# Side-chain substitutions in a helical minibinder against a Streptomyces AbiEii/AbiGii protein

The chemical problem at this site was to cover a surface of mixed character, in which exposed aromatic rings lay among small polar side chains and acidic groups. Burying the rings could be favorable, but any polar group covered with them would need a partner to replace its water. The target was a Streptomyces nucleotidyl transferase of the AbiEii/AbiGii toxin family, possibly one domain of the protein, and the binder was a two-helix design of 67 residues.

Target sequence: MDDLHRQLIRIGLDALAEDYGYALAGGYAVQAHRIVNRVSDDVDLFAPFGRASREMEQAAERITTAYEAAGYTVEQVHLTPTYTRLNVTDAALGAQSKVELVAEFLHHTPVDSDLGPVLHRDDVASGKTSALFTRAEVRDAIDVAG

Starting binder sequence: SSEEREEMRELEREERRLLRKFDELMAQVEEFYETGGKTPYTLEELRERFREFKREYRSFLRRIRRV

Predicted complex (target, then binder):
């Protein structure tokens, strides 16, 4: 992982992990679990669907402010209730990266890393999720949503 | 382009529909448990509706991430 993406992940999770529930997902989460040894050009941050879909605008503003405070230029390409896409530019290096915020259905607690929380490997690898539908699962979804 | 802008508007409409559908589904699940299952639908029907919803949402995500 190059220094740009490491920095974008660290700053992004510092801004969004505790207050908004975001964790590292996508190619760098796959790499962190040693599932595939492929470099990614994108930073993907996921949070639980009910919470993220109600807080997306606030989360997008928080991470944008954090990147700008660190000296990056940020272009907000898309912002919807479930999805944000940012283009983040390091003018000093002439480098750019896409950063995405995604509301998703997550079934396991993220694991800690030196960069911040990372999706559990069963959430990273899974295109299919357990359909266990308990009262606790409903209550969690409703409470996070509001 | 105008074609991309139209696609984005369609995706935003689909997103609003999905969010309403999720809220309705969660309300039905809550009713199921509050009534002790005295609803016109079973727990397994609710699980199937949620699986279908997740398939629709994943299709939506794939589309919006390409725009």
């Amino acid at each position: 992982m190059d220094d740009l993406h490491r920095q974008l992940i660290r700053i992004g999770l510092d801004a969004l992990a505790e207050d908004y529930g975001y964790a590292l997902a996508g190619g760098y989460a796959v790499q962190a679990h040693r599932i595939v040894n492929r470099v990614s050009d994108d930073v993907d941050l996921f949070a639980p669907f009910g919470r993220a879909s109600r807080e997306m605008e606030q989360a997008a503003e928080r991470i944008t402010t954090a990147y700008e405070a660190a000296g990056y230029t940020v272009e907000q390409v898309h912002l919807t209730p479930t999805y944000t896409r940012l283009n983040v530019t390091d003018a000093a290096l002439g480098a750019q990266s896409k950063v995405e915020l995604v509301a998703e259905f997550l079934h396991h607690t993220p694991v800690d890393s030196d960069l911040g929380p990372v999706l559990h490997r069963d959430d990273v690898a899974s295109g299919k999720t357990s359909a266990l539908f308990t009262r606790a699962e409903v209550r969690d979804a409703i409470d996070v949503a509001g | 382009s105008s074609e991309e802008r139209e696609e984005m508007r369609e995706l935003e409409r689909e997103e609003r529909r999905l969010l309403r559908k999720f809220d309705e589904l969660m309300a039905q699940v809550e009713e199921f448990y509050e009534t002790g299952g005295k609803t016109p639908y079973t727990l397994e029907e609710l699980r199937e509706r949620f699986r279908e919803f997740k398939r629709e949402y994943r299709s939506f995500l794939r589309r919006i991430r390409r725009v």

All binding outcomes were calculated from the interfaces of predicted structures, and neither structures nor outcomes were measured. Each variant was compared with the parent sequence, meaning the best design up to that point.

## The edge facing the target's helices

Variant 1, V to I at position 29, was predicted to bind far worse. The binder's V29, in its first helix, had rested against target F133 and V138, whereas isoleucine reached only V138. Binder M26 gained a contact with target A141, but binder Y33 lost one with T134. The extra carbon may have been hard to accommodate in this arrangement.

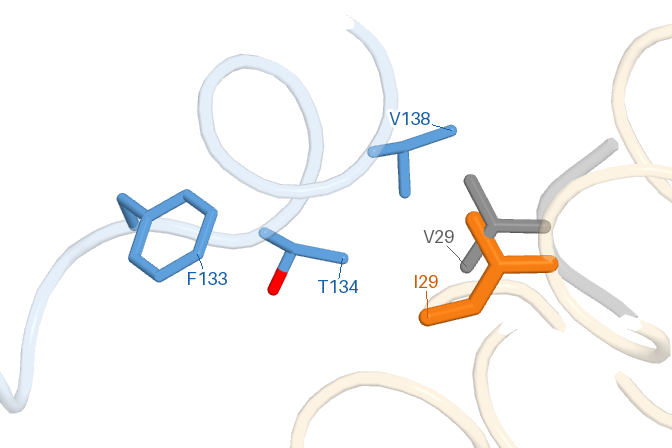
V to I at position 29 beside target F133, T134 and V138, with the old side chain in gray, the new one in orange and target residues in blue. Dashes in these pictures mark polar contacts in a single prediction; the text goes by what most predictions agree on, which may be fewer bonds.

Variant 2 combined V to L at position 29 with I to F at position 64, and predicted binding was greatly reduced. Leucine kept valine's contacts with target F133 and V138. Near the end of the second helix, F64 touched target T80 as well as Y83, the partner of the original isoleucine. Binder Y33, however, no longer lay against target T134 and R135. Added hydrophobic bulk brought no net benefit, although the cost could not be assigned to either substitution.

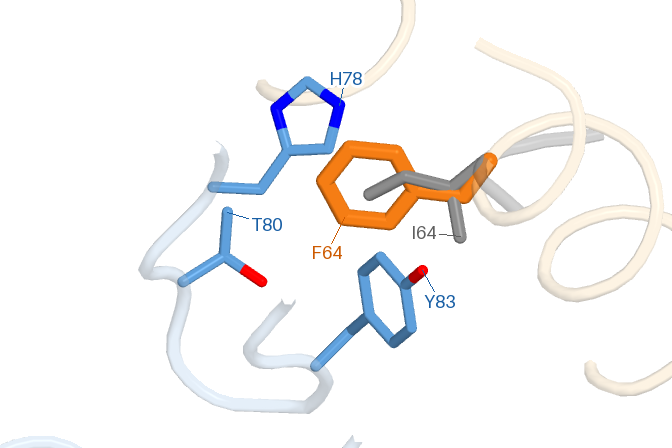
I to F at position 64, with target H78, T80 and Y83.

Variant 3, with Y to K at position 33 and L to K at position 43, was predicted to bind better. Binder Y33 had formed a hydrogen bond to the backbone of target F133 and leaned on T134 and R135, while K33 lay against A141. Position 43 exchanged a marginal contact with target F133 for equally marginal ones with V144 and A145. The binder shifted, and its R47 and F50 lost contact with target F133 and F105, respectively. Flexible, charged lysines may have suited this edge and let the helices settle differently, but their separate contributions were unknown. This variant became the parent sequence.

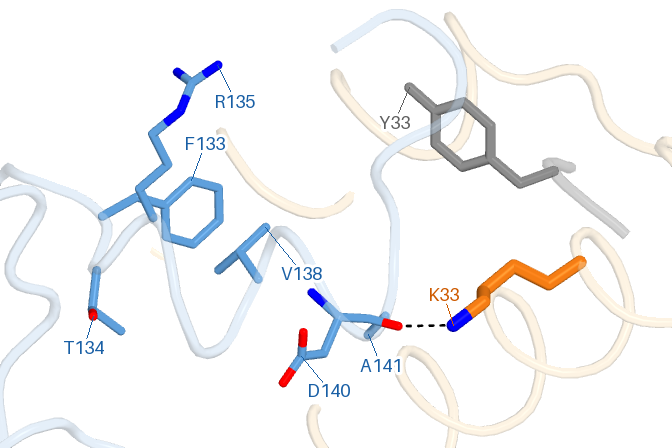
Y to K at position 33, with target F133, T134, R135, V138, D140 and A141.

## The first helix and the target's threonine turn

In variant 4, E to R at position 4 had a strongly negative predicted effect. Binder E4 had made no consistent contact with the target, and the variant could not be placed reliably. The contacts did not explain this result. Acidic residues near the start of a helix often stabilize it, so an indirect effect was possible.

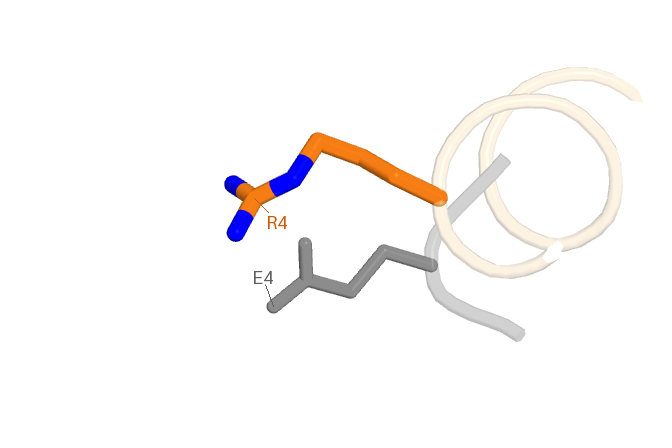
E to R at position 4, overlaid on the parent's pose, with no target residue near enough to be drawn.

Variant 5, E to D at position 15, was predicted to bind much more weakly. The binder's E15 had lain against target P81 and T82, forming hydrogen bonds with the side chains of T80 and T82 and with the T82 backbone. With aspartate, no dependable binding arrangement emerged. The charge was the same, so a side chain shorter by one methylene probably could not reach this cluster of donors.

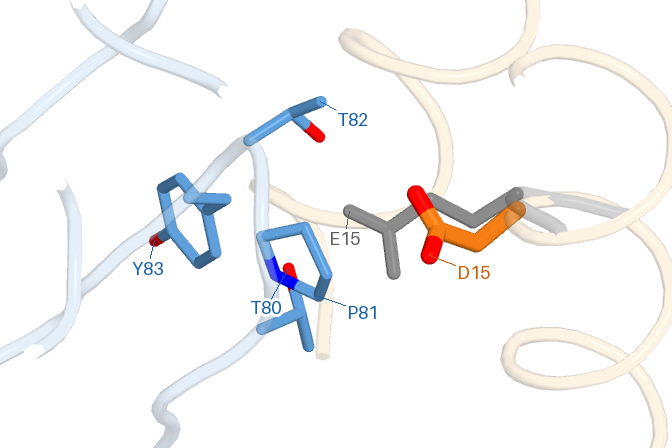
E to D at position 15, overlaid on the parent's pose near target T80, P81, T82 and Y83.

Predicted binding also fell steeply in variant 6, which changed E to R at position 15. The binder's placement became uncertain. Arginine offered ample length, but its positive guanidinium group donates hydrogen bonds and was unlikely to replace a carboxylate that accepted them from target T80 and T82.

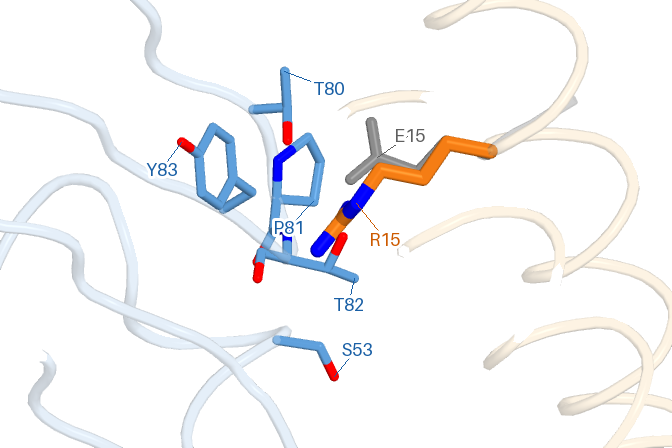
R in place of E at position 15, superimposed on the parent's pose with target S53, T80, P81, T82 and Y83.

Variant 7 paired E to D at position 15 with E to R at position 30 and was predicted to bind far worse. The binder adopted a different pose, in which D15 had left the threonines and sat against target F105, close to the like charge of E104. Binder position 30 had no persistent target contact before or after. Aspartate alone had already been costly, so R30 evidently offered no rescue.

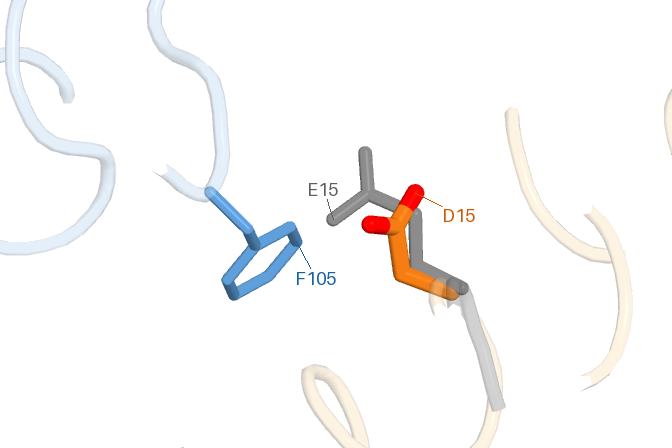
E to D at position 15 near target F105, with the parent binder laid onto the new pose.

## The aromatic center and its surroundings

For variant 8, F to L at position 22, the predicted effect was strongly negative. Binder F22 had nestled against target F49 and F105, which were also touched by F53 and Y57 of the binder's second helix. The leucine variant had no well-defined position on the target. Leucine preserved hydrophobicity but probably lacked the broad, flat face needed in this aromatic cluster.

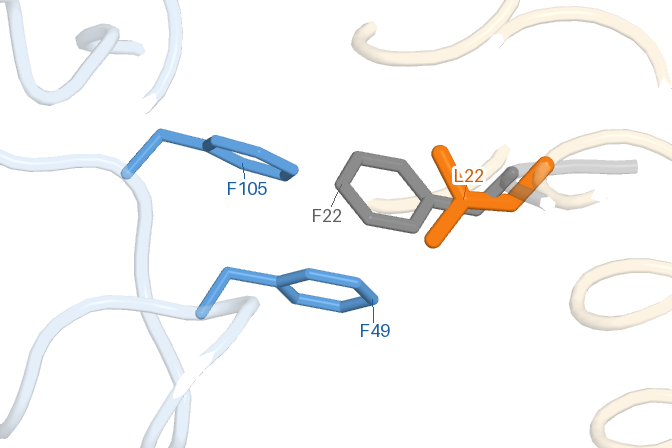
F to L at position 22, overlaid on the parent's pose beside target F49 and F105.

Variant 9 carried V to I at position 29 and Y to N at position 57, and it was predicted to bind much more weakly. In the parent sequence, V29 touched target A141, while Y57 spanned target F49, T82, A103 and F105 and formed a hydrogen bond to the A103 backbone. The variant's binding mode was unresolved. Replacing so well connected a ring with a small amide was a plausible cause, although this pair did not isolate it.

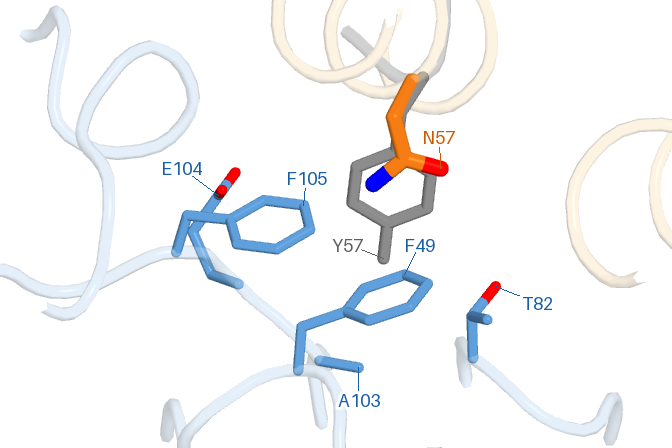
Y to N at position 57, shown on the parent's pose with target F49, T82, A103, E104 and F105.

With E to Q at position 15, variant 10 showed greatly reduced predicted binding. It could not be docked with confidence, leaving no evidence that the bonds to target T80 and T82 survived. Glutamine matched glutamate in length but replaced a charged oxygen with a neutral donor group. Together with the aspartate and arginine results, this suggested that both reach and a carboxylate mattered.

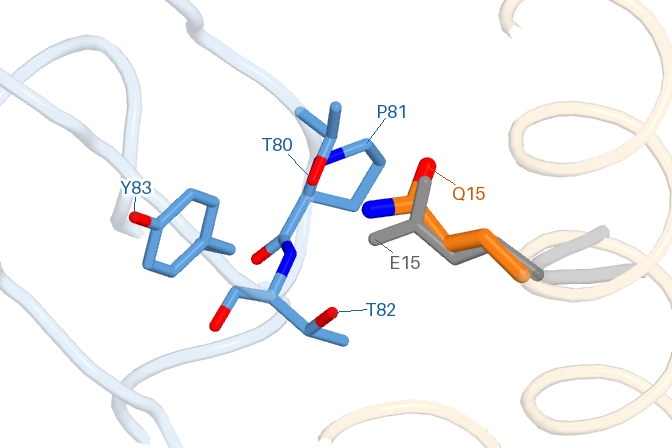
E to Q at position 15, superimposed on the parent's pose at target T80, P81, T82 and Y83.

Variant 11, F to Y at position 22 together with K to E at position 43, was predicted to bind far worse. The binder moved, so that residue 22 left target F49 and F105 for F133, and binder E15 no longer rested against target T82. E43 lacked even the glancing contacts that lysine had made with target V144 and A145. Either the added hydroxyl, the charge reversal or their combination could have displaced the binder.

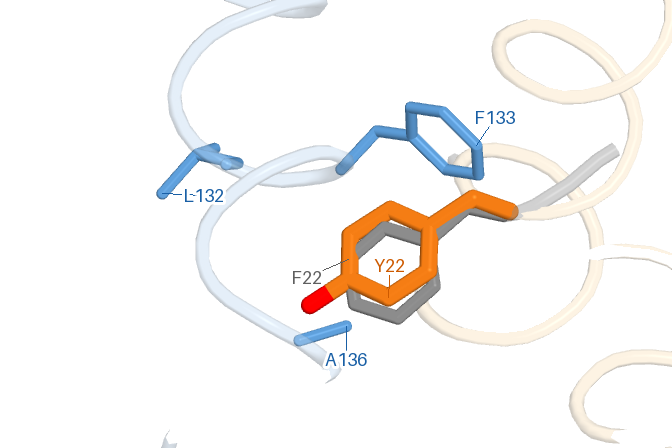
F to Y at position 22 near target L132, F133 and A136, with the parent binder laid onto the new pose.

## The second helix along the target's strands

Variant 12 introduced K to Y at position 33 and R to E at position 65, and predicted binding was sharply reduced. Binder K33 had touched target A141. Binder R65 had formed salt bridges with target D44 and E100, lain against Y83 and bonded through its own backbone to R85. No reliable complex was obtained for the variant. Glutamate facing those acids would be expected to repel them, although the restored tyrosine could also have contributed.

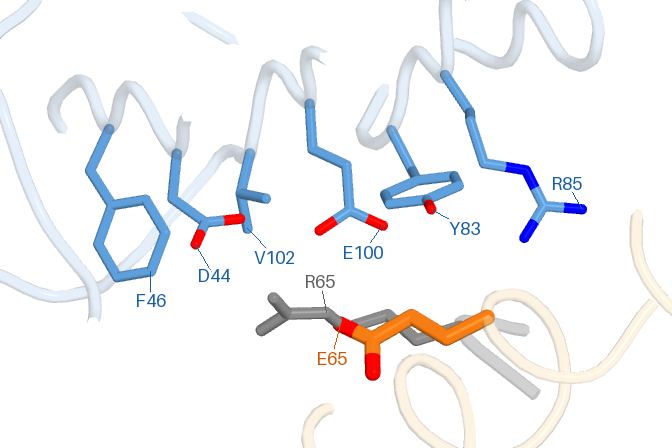
R to E at position 65, with target D44, F46, Y83, R85, E100 and V102.

Variant 13, Y to F at position 57, was predicted to bind worse. The ring kept its contacts with target F49, T82 and A103 but lost both F105 and the hydrogen bond to the A103 backbone. The binder shifted, and its F50 regained contact with target F105. Since only the hydroxyl had been removed, that group probably helped hold the ring in position.

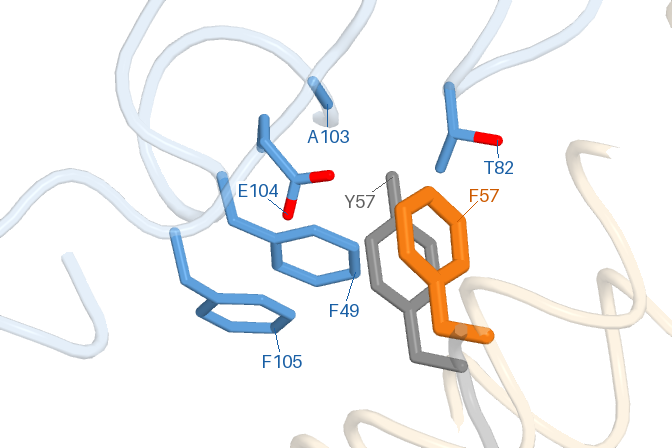
Y to F at position 57 among target F49, T82, A103, E104 and F105.

## Both helices, from rim to center

The predicted effect of variant 14, E to Q at position 15 plus K to R at position 43, was strongly negative. The parent's E15 had bonded to target T80 and T82, and its K43 had only grazed V144 and A145. The variant's orientation remained uncertain. Q15 alone had produced a similar loss, so little could be learned about R43.

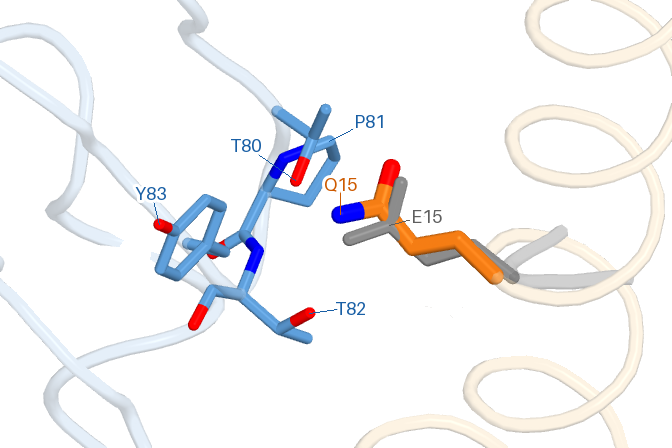
E to Q at position 15 in the double variant, overlaid on the parent's pose with target T80, P81, T82 and Y83.

Variant 15, K to P at position 33, was predicted to bind more weakly. Lysine had reached target A141, whereas proline made no lasting contact. Proline also lacks the backbone NH used in helical hydrogen bonds and may have disturbed the end of the first helix.

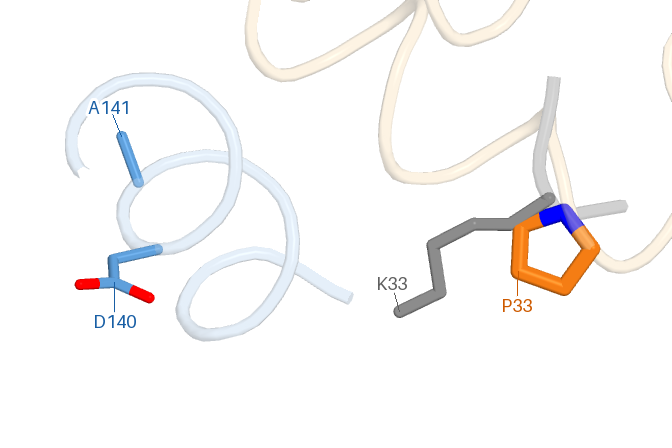
K to P at position 33, near target D140 and A141.

Variant 16 changed V to I at position 29, this time in the lysine-bearing parent sequence, and predicted binding was essentially unchanged. Valine's contact with target A141 gave way to light contacts with V144 and A145, and binder F50 again touched target F105. The same substitution had been very costly in the starting design, so the shifted pose had perhaps given it room. This tolerance also pointed to N57 as the main liability in variant 9.

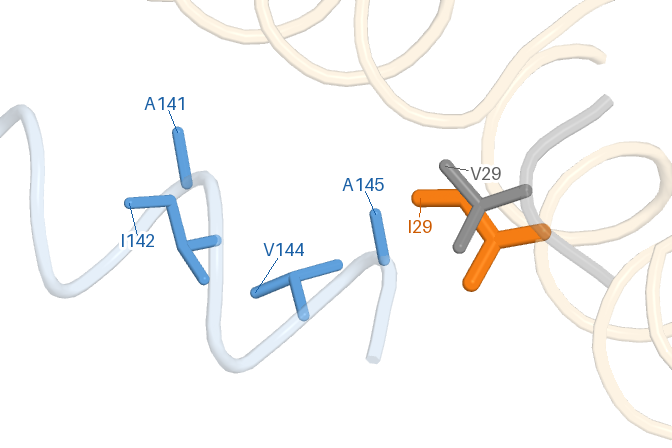
V to I at position 29, with target A141, I142, V144 and A145.

Predicted binding was improved in variant 17, which carried F to Y at position 22 alone. Tyrosine lay against target F49 and F105 just as phenylalanine had, and no new hydrogen bond accounted for the gain. The result did suggest that the loss in variant 11 arose from E43, alone or in combination with Y22. This variant became the parent sequence.

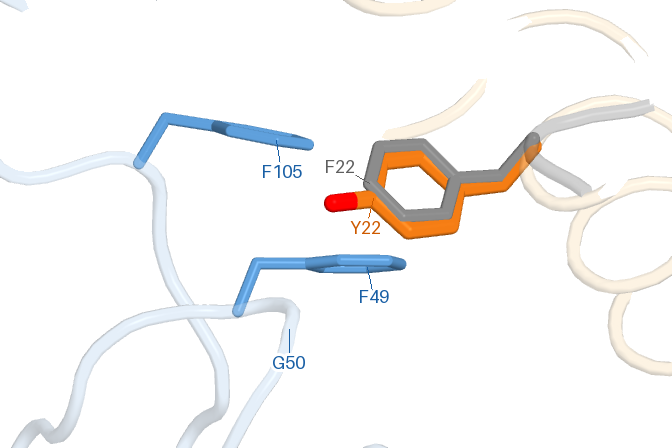
F to Y at position 22, beside target F49, G50 and F105.

Variant 18, R to L at position 51, left predicted binding about the same. Arginine in the binder's second helix had rested on target T134, and leucine touched V138 instead. One peripheral contact apparently compensated for the other, and the substitution was not kept.

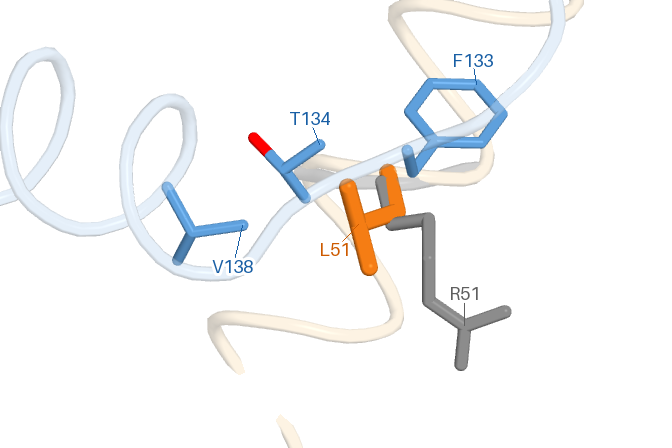
R to L at position 51, with target F133, T134 and V138.

## The complete interface

Variant 17 was the best design overall. It had a confidently modelled interface and was predicted to bind far better than the starting design, from which it differed by F to Y at position 22, Y to K at position 33 and L to K at position 43.

Final binder sequence: SSEEREEMRELEREERRLLRKYDELMAQVEEFKETGGKTPYTKEELRERFREFKREYRSFLRRIRRV

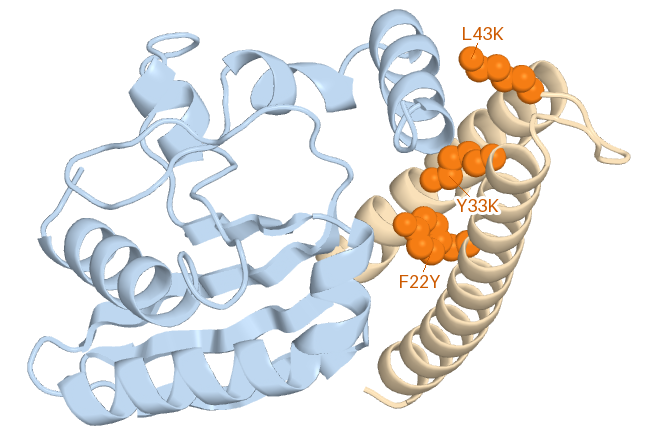
The final complex, with the target in pale blue, the binder in pale orange and the side chains that differ from the start as orange spheres.

The predictions favored glutamate at binder position 15 for hydrogen bonding to target T80 and T82, and an aromatic ring, preferably tyrosine, at position 22 against target F49 and F105. Tyrosine was also preferred at position 57, where it joined that cluster and bonded to the target A103 backbone. Arginine at position 65 complemented target D44 and E100, although it was never changed alone. At the rim, lysines at positions 33 and 43 were favored as a pair, position 51 accepted arginine or leucine, and isoleucine at position 29 was tolerated only after the lysines were present.

The predictions argued against shortening, neutralizing or reversing the charge of binder E15, removing the ring at position 22 or the hydroxyl at position 57, and placing proline at position 33 or arginine at position 4. On the less direct evidence of paired substitutions, they also disfavored asparagine at position 57 and glutamate at positions 43 and 65.